Fitting a nanobody to an auxin-binding protein

A protein surface that mixes greasy and charged side chains poses a chemical problem: a binder must cover the former without stripping the latter of water and leaving them unpaired. This site on an auxin-binding protein from Pseudomonadota was such a surface, with partly hydrophobic strands beside an acidic loop. All structures and binding changes described here were computational predictions, not experimental observations.

Target sequence: MEFSKIVKLQITIIFLFIAELTYSQGQSLASSSCDYAISFISELDPIEINRMHSWVINVKTKAGIPVEGATIRLEGGMPEHDHGLPTNPRMTAELGSGNYRIEGIRFHMGGTWEIKTTITIKENRDICTIPLEL

Starting nanobody: QVQLVESGGGLVRTGGSLRLSCAASGSSNSLYSAKWYRQAPGLQREWIATIKIFGRTQYASSVEGRFTGSRENEETVYLYLNNLEPEDTAVYYCEVRFLFSPVSYWGQGTQVTVSS

Backbone model:
Amino acid sequence: MEFSKIVKLQITIIFLFIAELTYSQGQSLASSSCDYAISFISELDPIEINRMHSWVINVKTKAGIPVEGATIRLEGGMPEHDHGLPTNPRMTAELGSGNYRIEGIRFHMGGTWEIKTTITIKENRDICTIPLEL
Amino acid sequence: QVQLVESGGGLVRTGGSLRLSCAASGSSNSLYSAKWYRQAPGLQREWIATIKIFGRTQYASSVEGRFTGSRENEETVYLYLNNLEPEDTAVYYCEVRFLFSPVSYWGQGTQVTVSS
């Protein structure tokens, strides 16, 4: 019976197309070294060098519960260049559902970045790192 | 399930003002964008304003300087209609998208009628 061969071929093709399509949404990165699940959306998609723009950072607990009342500080570094972002990004809004708007982001060069996200709730601090390749 | 309700329409005289509201409920996330459209009888739907989480509110040239869009909170936006003219008579619609979602939601519309 040749029906089983046809079904296997169709399943393989669907997996390949699904994998390509799933990368078209906003970026979502989590640091395993911190207590939170972090994701973000950039105003620019793709991110363009030397374009001032904003991000929304989403903060959830590892159980998926939105984190409210945080202060977010965003700093950048390039491991290969010993310098950070040319700007001083700042949190300008808490948007609800664990969403925080960060304005004043500009990347002055391409390459490997580590985006250090400091999350402060009352007196508790945690640092979650977002790797970024531009 | 998400419900989207436009409100604030009505009958007003030329030169009058109205505040339209677009309120979302049942969403698990905050508004990313709200776009206002209008459709007069016998005409195609016309984009008039976009309120986004990023950047400044954008307006069609036909309403710029008279209409003002603003975000009230994570689920509600307003459109202030000032110096209304009979040509502004239409059903006004709101299209919203939420953060981290590609899906758009539309309301049923609210009627604005401007009399001379």

Numbering runs sequentially along each chain, not by an antibody scheme. A script made each candidate by swapping residues in the reference, the best design so far.

At the start, the binder's first recognition loop, CDR1, made hydrogen bonds through Asn29 and Ser30. Ile53 and Phe54 in CDR2 and Leu99 in CDR3 gathered around target Val56, while binder Phe100 lay against target Phe40, Ile41 and Asn58.

The first candidate, I53F/F54R in CDR2, ranked far lower. Binder Ile53 had touched target Val56 and Leu95, and Phe54 had covered a patch including target Trp55 and Val56. Afterward, the binder could not be placed reliably. Crowding at 53 or a charge replacing the ring at 54 could have been responsible.

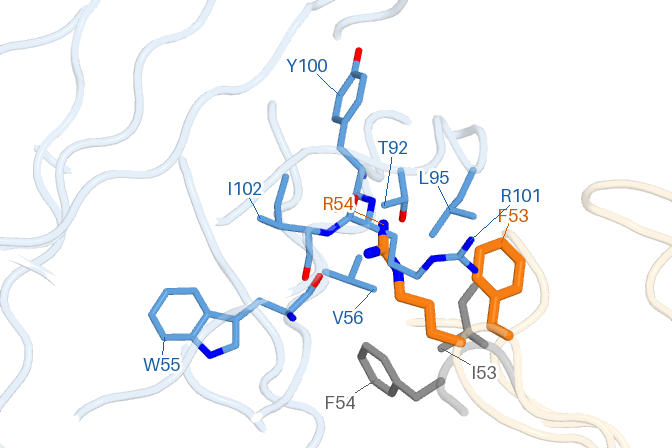
I53F/F54R laid onto the earlier pose, with old side chains gray, new ones orange, and target residues including Val56, Leu95 and Arg101 blue. Only one of the repeated predictions is pictured each time, with dashes for its possible hydrogen bonds; the text follows the consensus of the predictions, so the two can differ.

N29D/P102S was predicted to weaken binding greatly. Binder Asn29 had hydrogen-bonded to target Asn99, whereas Pro102 in CDR3 had no lasting contact. No dependable pose emerged. Aspartate lacks asparagine's donor group, and losing proline can loosen a loop, so either swap might have contributed.

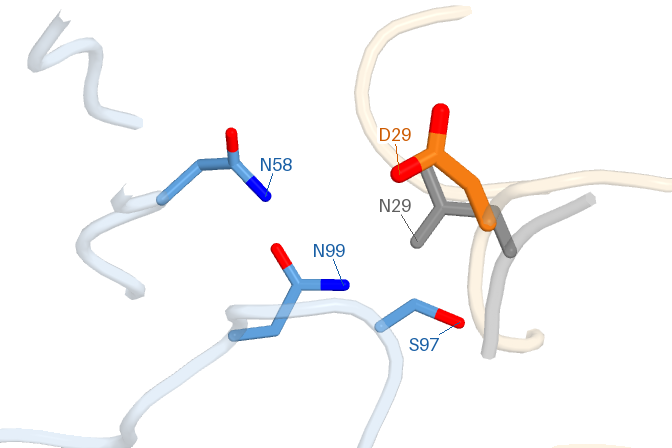
N29D beside target Asn58, Ser97 and Asn99.

S30T in CDR1 was predicted to stabilize the complex and became the reference. Threonine kept serine's hydrogen bonds to the backbone of target Leu95 and Gly96, while adding packing against Leu95 and a hydrogen bond to target Asn99. Its extra methyl group probably supplied nonpolar contact without sacrificing the hydroxyl.

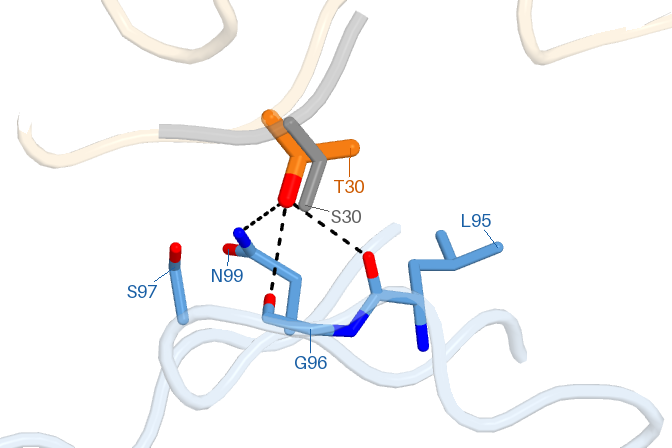
S30T with target Leu95, Gly96 and Asn99.

F100Y in CDR3 made the nanobody far less likely to bind, by the model. The phenylalanine had rested on target Ser39, Phe40, Ile41 and Asn58; with tyrosine, the binder's placement became uncertain. The only addition was a hydroxyl, suggesting that this spot lacked either room or a hydrogen-bonding partner for it.

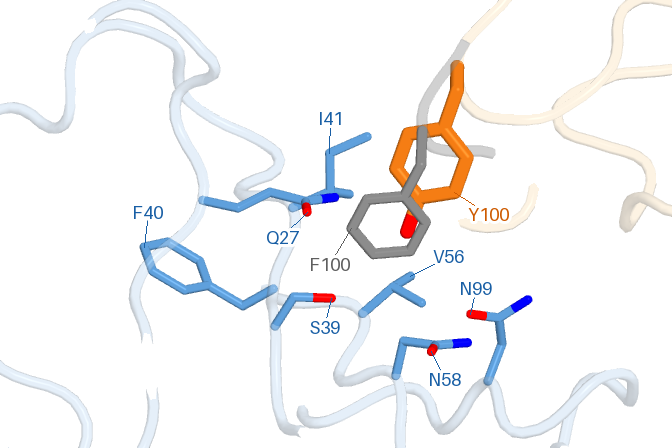
F100Y among target Ser39, Phe40, Ile41 and Asn58.

K52G/R56A in CDR2 ranked higher and was carried forward with S30T. Neither long, positive side chain had held a steady contact. Now binder Ala56 packed against target Glu43, Gly52 grazed it, and the binder shifted. Binder Tyr32 gained contact with target Ile41 and a hydrogen bond to the backbone of Ser42, while binder Lys35 formed a salt bridge with target Asp45. In exchange, binder Asn29 lost its bond to target Asn99, and Thr30 let go of target Leu95. Removing bulk may have let the binder settle against the acidic loop, though neither swap was tested alone.

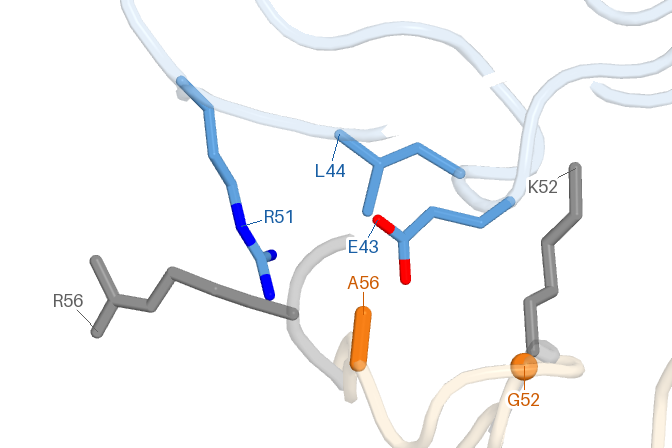
K52G/R56A near target Glu43, Leu44 and Arg51, with the old binder laid onto the new pose.

Y32F/R97L left predicted binding about unchanged and was not kept. Binder Phe32 made neither of the tyrosine's contacts, and Leu97 in CDR3 lost arginine's faint touches on target Gln25, Ile41 and Asp45. Binder Leu99 picked up target Ile41. Either this compensated, or the lost contacts had been worth little.

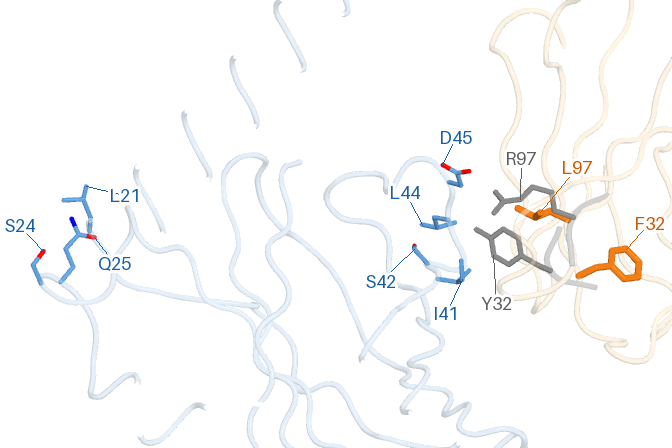
Y32F/R97L with target Gln25, Ile41, Ser42 and Asp45.

T57E/F100V was predicted to destabilize the complex. Binder Glu57 in CDR2 preserved threonine's backbone hydrogen bond to target Arg51. Val100, however, left the strand patch that the phenylalanine had covered and only brushed target Ser97 and Asn99. The binder shifted, gaining contacts at target Asp45 and Pro46 but losing those of its own Tyr32. Loss of the ring was a plausible cause, although another negative charge near an acidic loop could also have hurt.

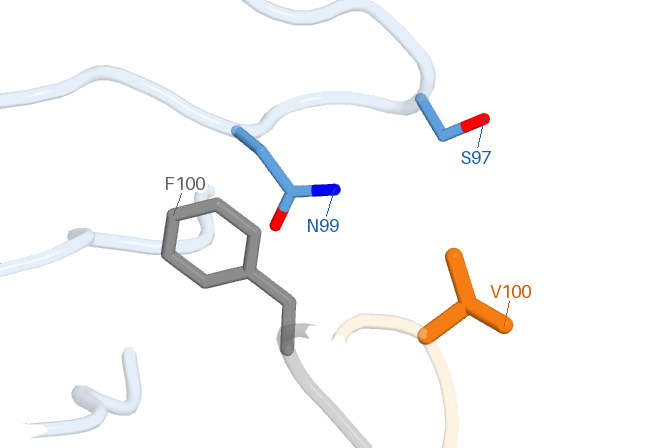
F100V near target Ser97 and Asn99, with the old binder superimposed on the new pose.

With F54L/A56T, the design ranked far lower. Binder Phe54 had spanned target Glu43, Ser54, Val56 and Arg101, with Ala56 also against Glu43. The candidate had no trustworthy pose. Leucine lacks the ring's broad face and threonine branches close to the backbone, so either could have spoiled the fit.

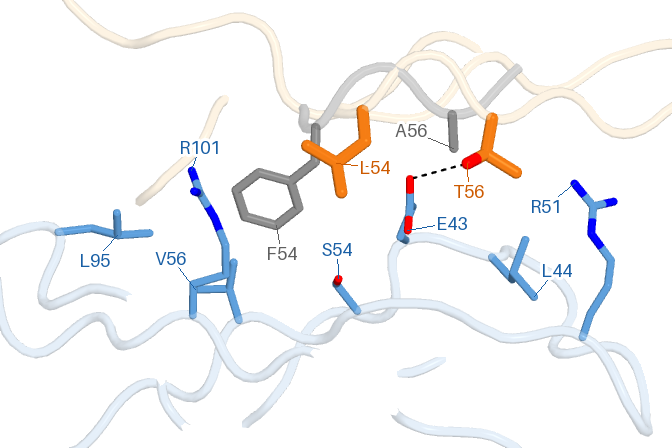
F54L/A56T beside target Glu43, Ser54, Val56 and Arg101.

A56L was predicted to weaken binding. Where alanine had touched only target Glu43, leucine also reached Leu44, Arg51 and His53, and the binder backbone at 54, 55 and 56 gained hydrogen bonds to Glu43. These contacts did not explain the result: a busier interface need not be a more favorable one.

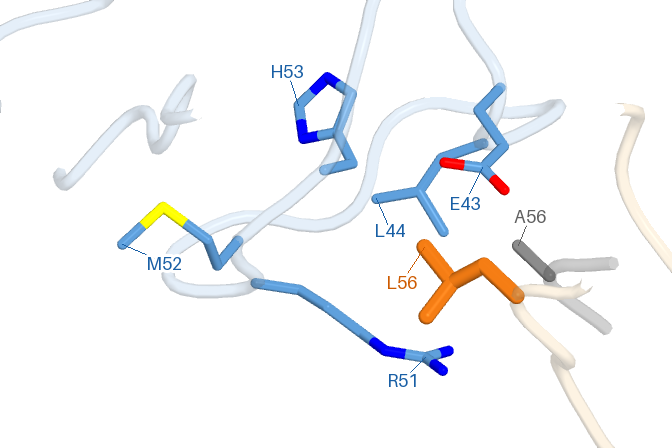
A56L with target Glu43, Leu44, Arg51 and His53.

By the model, F54N/G55R was much less likely to bind. In the reference, binder Phe54 lay across the strands and Gly55 skimmed target Glu43; the candidate could not be positioned with confidence. A small polar amide was probably a poor substitute for the ring, and replacing glycine may also have strained CDR2.

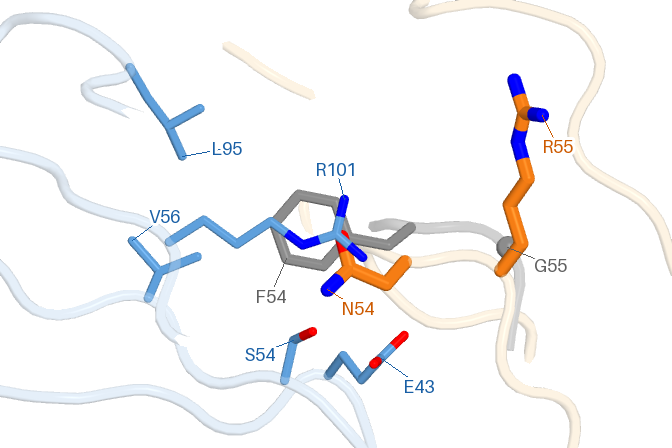
F54N/G55R laid onto the earlier pose, near target Glu43, Val56 and Arg101.

T57Y/R97I was predicted to destabilize the complex severely. Binder position 57 lost its backbone bond to target Arg51, and Ile97 met target Tyr23 in place of arginine's light contacts. The nanobody adopted a different pose, so the new packing probably reflected a poorer overall arrangement that could not be traced to one swap.

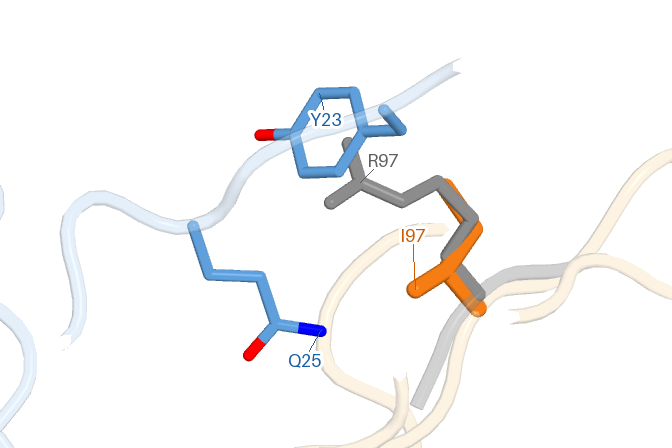
R97I near target Tyr23 and Gln25, with the old binder laid onto the new pose.

F100I ranked lower than the reference. Like valine before it, isoleucine gave up target Ser39, Phe40, Ile41, Val56 and Asn58 for glancing contact with Ser97 and Asn99. The binder again shifted, gaining contacts at target Asp45 and Pro46 while its Tyr32 and Ile53 lost theirs. This single swap suggested that hydrophobicity alone was insufficient at 100 and that the flat ring mattered.

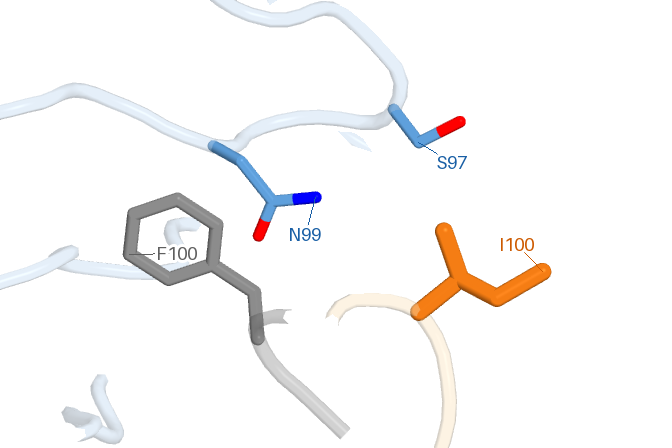
F100I with target Ser97 and Asn99, the old binder overlaid on the new pose.

Q58Y/F100I was predicted to weaken binding sharply. Binder Gln58 in CDR2 had packed against target Leu44 and Glu48, hydrogen-bonding to Glu48 and to the backbone of Asp45 and Pro46. No reliable pose remained. Because F100I alone had cost less, the additional damage probably came from losing glutamine's amide, which can both donate and accept hydrogen bonds, or from the tyrosine's bulk.

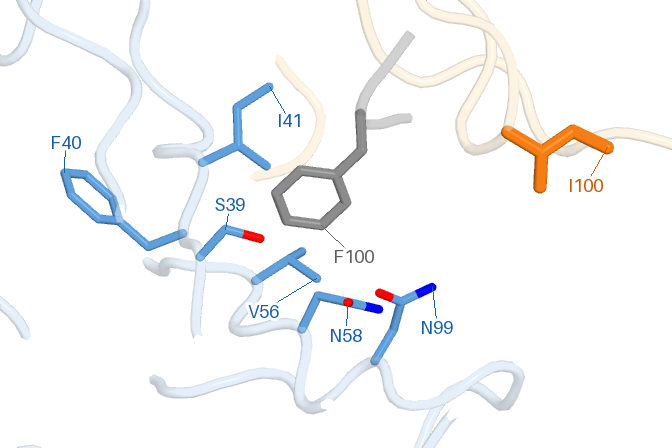
F100I laid onto the earlier pose, among target Phe40, Ile41, Val56 and Asn58.

T57V/L99A made binding less likely, by the model. In a different pose, binder Val57 lacked the backbone bond to target Arg51, and Ala99 traded leucine's packing on target Val56 for marginal contact with Ile41 and Asn99. Alanine may have been too short, though the loss of threonine's hydroxyl could also have mattered.

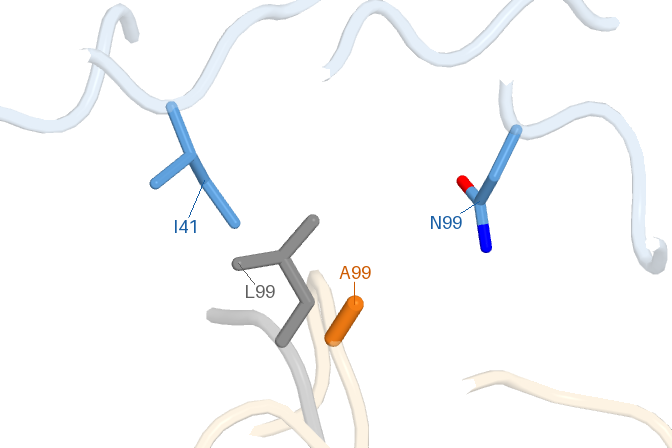
L99A near target Ile41 and Asn99, with the old binder laid onto the new pose.

F54W/L99Q ranked far lower. Binder Trp54 retained target Glu43, Ser54 and Val56 but lost Arg101, while Gln99 touched target Ile41 instead of Val56. As the pose shifted, binder Tyr32 reached target Gly26 and Gln27, and Ile53 left target Glu43. A larger ring and a polar replacement for leucine may together have disturbed the packing around target Val56.

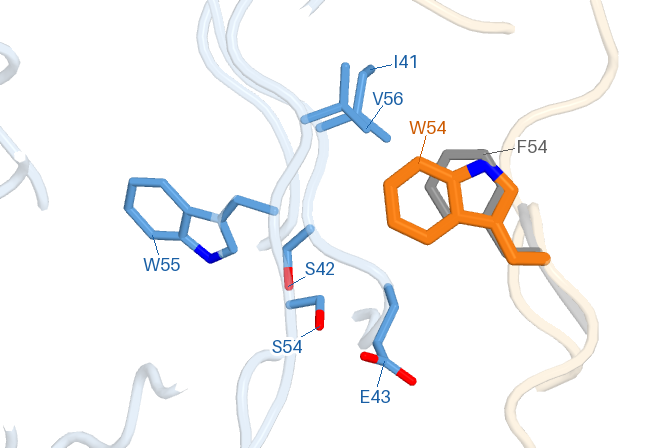
F54W beside target Glu43, Ser54 and Val56, with the old binder superimposed on the new pose.

The best design overall carried S30T/K52G/R56A. It ranked far higher than the start, and its interface was predicted with confidence.

Final nanobody: QVQLVESGGGLVRTGGSLRLSCAASGSSNTLYSAKWYRQAPGLQREWIATIGIFGATQYASSVEGRFTGSRENEETVYLYLNNLEPEDTAVYYCEVRFLFSPVSYWGQGTQVTVSS

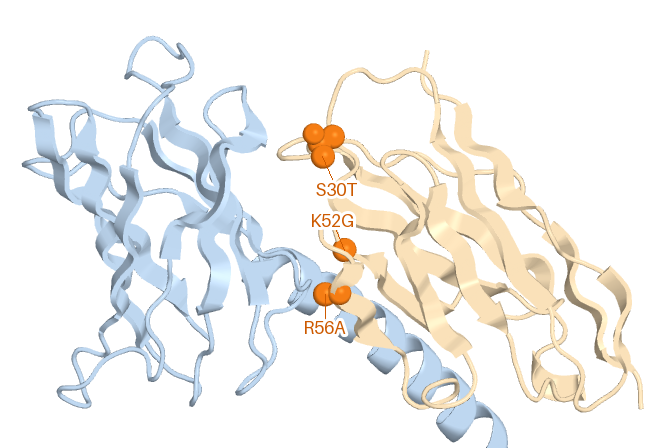
The final complex, with the target pale blue, the binder pale orange, and side chains that differ from the start as orange spheres.

The predictions favored a binder that covered the target's strands with nonpolar side chains and met its acidic loop with polar ones. Binder Phe54, Leu99 and Phe100 surrounded target Val56. The case for phenylalanine was clearest at 100, where both an added hydroxyl and an aliphatic replacement ranked lower; support for Phe54 and Leu99 came only from paired swaps. Along the loop, binder Gln58 supplied hydrogen bonds, Lys35 paired with target Asp45, and the backbone of binder Thr57 bonded to target Arg51.

Small residues were favored together at binder positions 52 and 56, with Ala56 joining Ile53 against target Glu43. Threonine at 30 helped in the earlier pose, although it was not among the final interface's main contacts. The changes to avoid, by these predictions, were replacing either phenylalanine, shortening Leu99 or making it polar, and adding bulk at 56 or 58, even when a larger side chain touched more of the target.